Recognition of Bacillus subtilis YsmB by a minibinder

YsmB is an uncharacterized helix-turn-helix transcriptional regulator from Bacillus subtilis. The site considered here spans helices and connecting loops, where nonpolar side chains lie beside polar and charged ones.

Target sequence: MTSKPLEHVADIEKSLRHIAAIIKQKGREILNQYAITPPQFVGLQWLYELGDMTIGELSGKMYLACSTTTDLIDRMQKNELVERVKDPADRRVVRIHLLPEGERIIQEVITKRQEYLRDMFESFTDEEIAIFEKSLMKLQHEMKRK

Starting binder, 80 residues: MGFFDFSFIFLLPLLGRYKDSNPDRLDEIEDENERAIESLEDKIERAERDGSLDADDLREVRAYRDDLREFLDFLRRERR

In silico complex, binder last:
Amino acid sequence: MTSKPLEHVADIEKSLRHIAAIIKQKGREILNQYAITPPQFVGLQWLYELGDMTIGELSGKMYLACSTTTDLIDRMQKNELVERVKDPADRRVVRIHLLPEGERIIQEVITKRQEYLRDMFESFTDEEIAIFEKSLMKLQHEMKRK
Amino acid sequence: MGFFDFSFIFLLPLLGRYKDSNPDRLDEIEDENERAIESLEDKIERAERDGSLDADDLREVRAYRDDLREFLDFLRRERR
Repeated sequence: MTSKPLEHVADIEKSLRHIAAIIKQKGREILNQYAITPPQFVGLQWLYELGDMTIGELSGKMYLACSTTTDLIDRMQKNELVERVKDPADRRVVRIHLLPEGERIIQEVITKRQEYLRDMFESFTDEEIAIFEKSLMKLQHEMKRK
Repeated sequence: MGFFDFSFIFLLPLLGRYKDSNPDRLDEIEDENERAIESLEDKIERAERDGSLDADDLREVRAYRDDLREFLDFLRRERR
């Protein structure tokens, strides 16, 4: 049996573009509630995911100059989202450490994005959600591999 | 990956009320974004010249710069 992949692919591509745009828009709306900037959010996210980092490491992850990263860290420290700590293995090394308020913001943004999706899935059965998740993960894996 | 990247910000629904209450913070947000955009543009220009970033990384940096430009343009329009 010959599938109709070209017709489905066109609809899927259009849907993915529209879904990505909607998610991006909602993510921006959520982040506005916390009065942090996009670069600050990216920095907090790296600290949340990878733990304490030096300015050099963080600037590399963010694709920013060290001086720009330092300015971002200074402002976040002023707002008590992060702090500078000495590396326990080498006191000459300073690392940026995520504080509870910074962690709270990142966790809440993640939670609110998940809540939005949960609301969208209210009309779906658990089986439909499971199939959707599996198909998305497979597509994501294929896109990353190629 | 980029499809689920959470670095994007969109202020339209809330900026009106926020900007009236936080004018000095909005100035700081603009300044911070301008400096980040300049840093990313320098990174892109250097990488294009010397190949220091592979194609995937360069695309990611450009997307990041474009998102910050869009945010800054929106912020400036809404503050006027």

Initially, the binder's second helix set Glu32 against target Thr37, Gln40, Leu72 and Arg75, and paired Arg35 with target Asp71. Its third helix covered target Pro38, Pro39 and Val42, and both helices met target Tyr63. All structures, and all gains or losses in binding, were computed rather than measured. Each design was made from, and compared with, the best so far, called the working design.

The first design changed binder Ser7 to Leu, Asp54 to Glu, Val61 to Ala and Phe74 to Lys, and was predicted to be neutral. Alanine still lay against target Tyr63, while the other three positions had no lasting contact before or after. The starting sequence was retained.

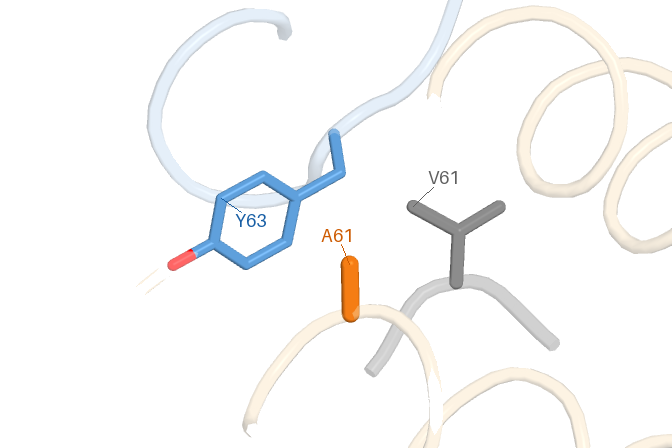
Val61 to Ala beside target Tyr63, with the old side chain gray, the new one orange and target residues blue. Each close-up shows one of several predicted models, with close polar atoms joined by dashes; some don't hold up in repeat predictions, and the text doesn't count them.

Leu11 to Gln, Arg17 to Tyr, Lys43 to Arg and Tyr64 to Phe together ranked higher and became the working design. The binder shifted, with Phe64 resting on target Val42 as tyrosine had. Shedding a hydroxyl may suit that nonpolar surface, although no replacement was tested alone. Tyr17 grazed target Asn32, Arg43 met target Tyr63 more lightly than lysine had, and position 11 stayed clear.

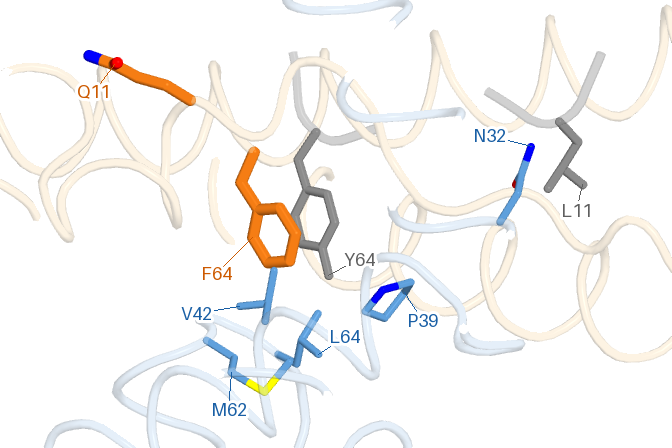
Tyr64 to Phe and Leu11 to Gln, with target Asn32, Pro39, Val42 and Met62.

Changing Phe10 to Pro and Leu14 to Glu in the binder's amino-terminal loop came out ahead in the prediction, and both were kept. As the binder moved again, proline met target Arg28, where phenylalanine had lacked a steady partner. Position 14 gave up faint contacts with target Arg28 and Leu31. Proline may have restrained the loop, and glutamate may suit a largely exposed position.

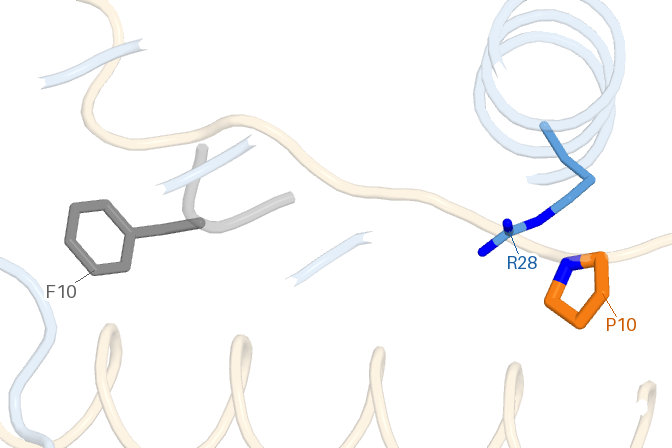
Phe10 to Pro near target Arg28, with the old binder superimposed on the new pose.

The pair Ile9 to Gln and Arg43 to Tyr was predicted to be deleterious. Gln9 hydrogen-bonded to the backbone of target Ala21, and Tyr43 settled against target Tyr63, both improving on glancing contacts. However, binder Asp57 lost its hydrogen bond to that tyrosine and Asp67 its salt bridge to target Lys24, losses that may have outweighed the gains.

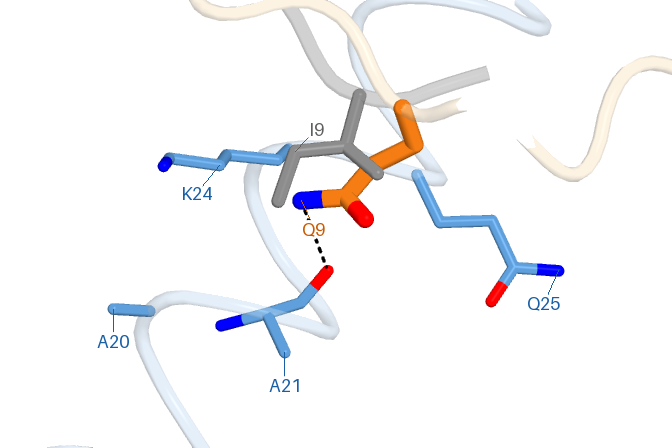
Ile9 to Gln among target Ala20, Ala21, Lys24 and Gln25.

With Gln11 to Leu and Glu32 to Leu, the design ranked far lower. It could not be placed reliably, so its contacts were unknown. Glu32 had hydrogen-bonded to target Thr37 and Gln40 and formed a salt bridge with target Arg75. A leucine side chain can do neither, a plausible cause, though the loop replacement may have contributed.

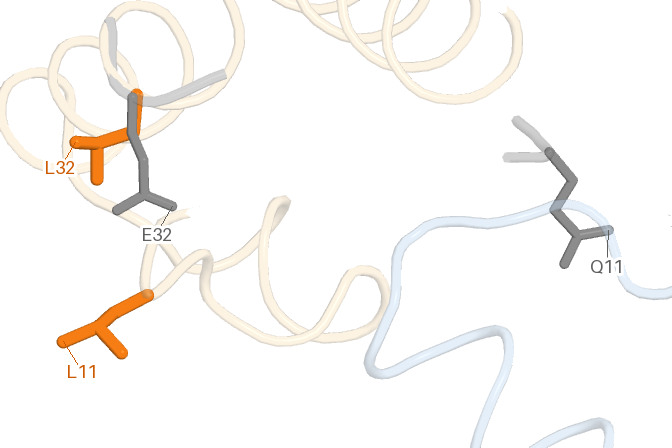
Glu32 to Leu and Gln11 to Leu, with the old binder overlaid on the new pose.

Replacing Asn33 with Thr and Arg35 with Tyr was expected to give a much weaker binder. No dependable arrangement emerged. Asn33 had rested on target Pro39, and Arg35 had paired with target Asp71. Tyrosine lacks the charge for that pairing, and threonine's branching is unfavorable in helices, so either could have been responsible.

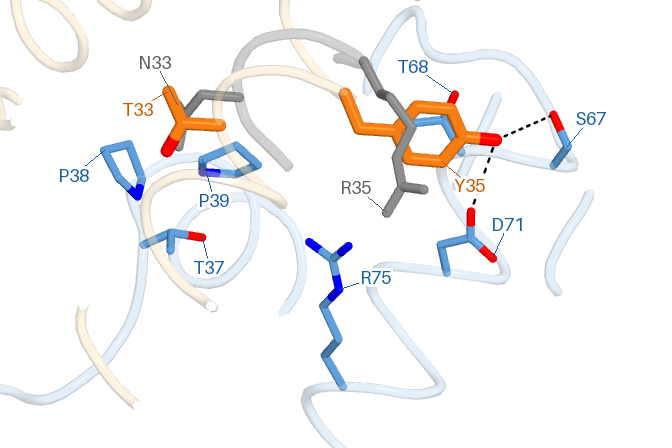
Arg35 to Tyr and Asn33 to Thr, with target Pro39, Asp71 and Arg75.

A design combining Ile9 to Gln and Glu32 to His came out far behind in the prediction, with its placement uncertain. Gln9 had earlier been compatible with a defined complex, which pointed toward histidine, a poor substitute for the negative charge facing target Arg75.

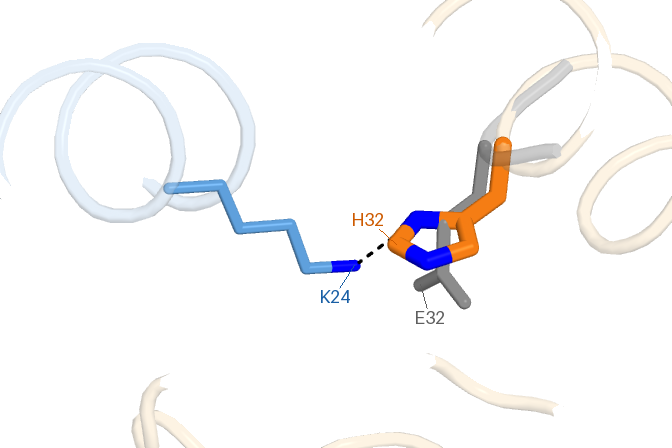
Glu32 to His, with target Lys24 and the old binder overlaid on the new pose.

Phe4 to Leu, Gln11 to Trp, Tyr17 to Phe and Glu32 to Asp ranked slightly lower. Aspartate preserved the hydrogen bonds and salt bridge of Glu32, perhaps explaining the mildness of the loss, but no longer packed against target Gln40. In the shifted complex, Leu4 reached target Trp46 and Tyr63, and Trp11 reached target Ile23, Arg113 and Leu117, while position 17 left target Ala35.

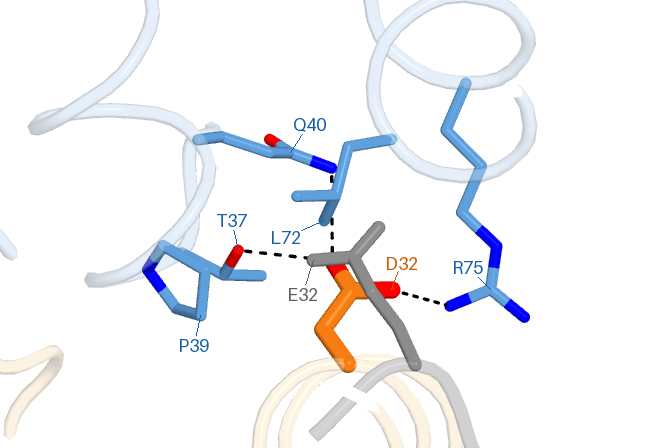
Glu32 to Asp facing target Thr37, Gln40, Leu72 and Arg75.

A weaker binder was expected from Glu28 to Tyr with Glu32 to Ser. The short serine only brushed the site, without glutamate's hydrogen bonds or salt bridge. Tyr28, replacing a residue that had made a backbone hydrogen bond with target Arg75, lay against that arginine and bonded to target Gln40. This apparently did not compensate, and the repositioned binder also lost the salt bridge from its Asp31 to target Arg75.

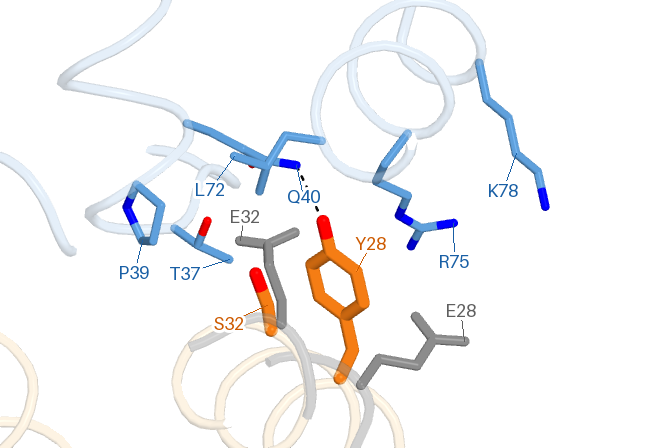
Glu32 to Ser and Glu28 to Tyr, with target Thr37, Gln40 and Arg75.

The combination of Ile9 to Phe, Gln11 to Leu, Tyr18 to Phe and Asn33 to Leu was predicted to be strongly deleterious. Previously Tyr18 had lain against target Asn32, and Asn33 against target Pro39. Without a trustworthy new complex the cause remained unresolved, although Leu11 and the removal of Asn33 had each accompanied a large drop before.

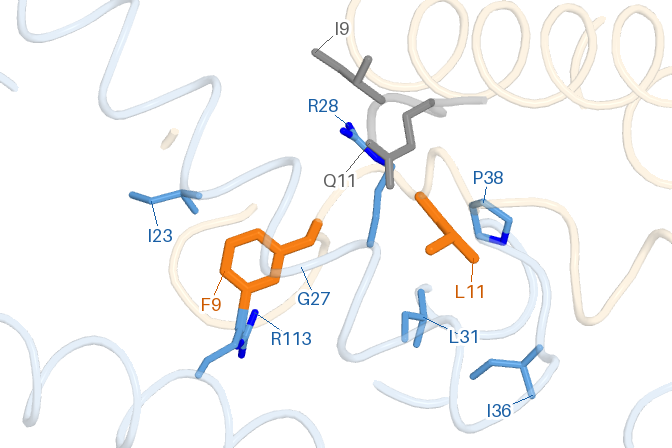
Ile9 to Phe and Gln11 to Leu near target Gly27, Arg28 and Leu31, with the old binder overlaid on the new pose.

Phe3 to Asn, Phe8 to Tyr, Gln11 to His and Glu28 to Asp ranked level with the working design and were not kept. Tyr8 gained packing against target Phe41 and Val109 and a hydrogen bond to target Arg113. His11 leaned on target Arg28, Asp28 kept the backbone bond with target Arg75, and Asn3 stayed free. Lost contacts at binder Asp31 and Asn33 may have offset the gains.

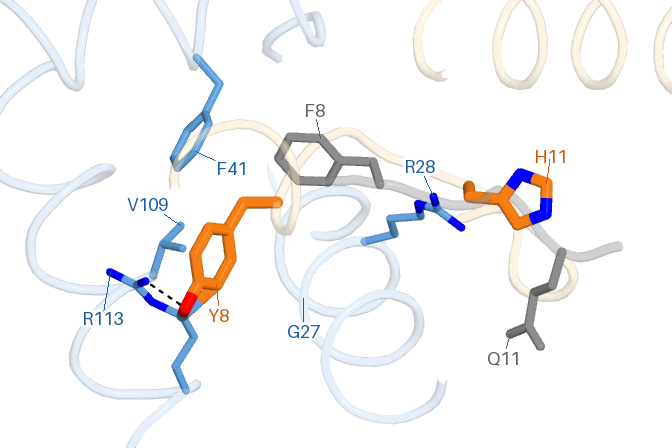
Phe8 to Tyr and Gln11 to His near target Arg28, Phe41 and Arg113, with the old binder overlaid on the new pose.

The design carrying Ile9 to Phe, Pro10 to Gly, Gln11 to Phe and Phe71 to Tyr came out behind in the prediction. Phe9 nestled among target Ile30, Leu31 and Phe41, Phe11 engaged target Arg28, and position 71 stayed on target Pro38. Glycine's flexibility, or the lost hydrogen bond from binder Asp57 to target Tyr63, may have cost more than the added packing returned.

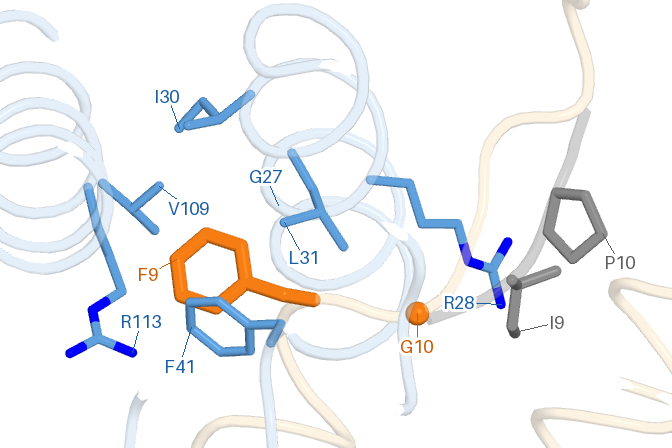
Ile9 to Phe and Pro10 to Gly near target Arg28, Leu31 and Phe41, with the old binder overlaid on the new pose.

Asp31 to Glu with Val61 to Ala was predicted to be beneficial and gave the new working design. Position 31 exchanged its salt bridge with target Arg75 for a slight touch. Ala61 remained against target Tyr63, and binder Arg43 and Asp57 now packed there too. The smaller side chain may have let its neighbors close around the ring, but it had also appeared in a neutral design and could not be credited alone.

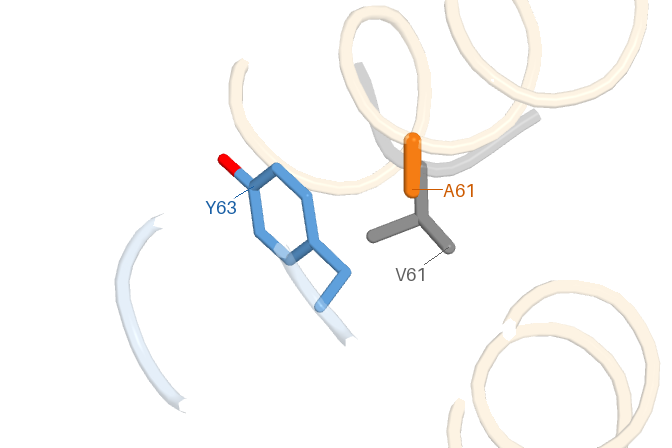
Val61 to Ala beside target Tyr63.

Gly16 to Glu, Tyr17 to Arg, Ser52 to Asp and Phe64 to Tyr together ranked lower. The binder shifted, and position 17 lost its hold on target Asn32 and Ala35. Whereas Phe64 had covered target Pro39, Val42 and Met62, tyrosine met only the valine, consistent with a hydroxyl being unwelcome there. Positions 16 and 52 remained outside the interface.

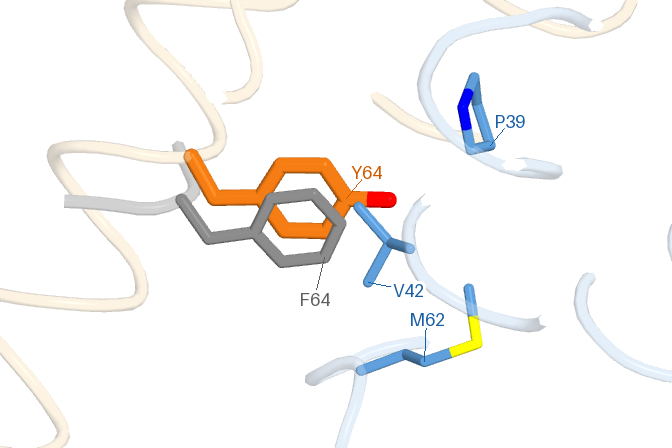
Phe64 to Tyr with target Pro39, Val42 and Met62.

The best design overall was the one that added Glu31 and Ala61 to the previously retained Pro10, Gln11, Glu14, Tyr17, Arg43 and Phe64. It ranked far higher than the start, with moderate confidence in its predicted interface.

Final sequence: MGFFDFSFIPQLPELGYYKDSNPDRLDEIEEENERAIESLEDRIERAERDGSLDADDLREARAFRDDLREFLDFLRRERR

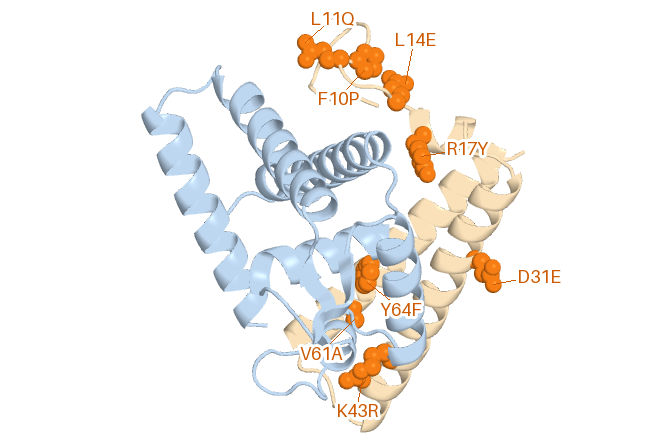
The final complex, with the target pale blue, the binder pale orange and side chains that differ from the start as orange spheres.

The predictions favored a carboxylate at binder position 32, preferably glutamate, to engage target Thr37, Gln40 and Arg75, with binder Asn33 and Arg35 preserved alongside. They favored nonpolar Phe64, Leu68 and Phe71 over the target's Pro38, Pro39, Val42 and Met62, and tyrosines at 17 and 18 near target Asn32. Around target Tyr63, the preferred binder combined a small Ala61, packing from Leu40 and Arg43, and hydrogen bonds from Asp57 and Glu60. Because replacements came in groups, these individual preferences remained inferences. The predictions argued against removing the charge at binder position 32 or 35, restoring the hydroxyl at 64, or adding bulky loop contacts at the expense of those made by the helices.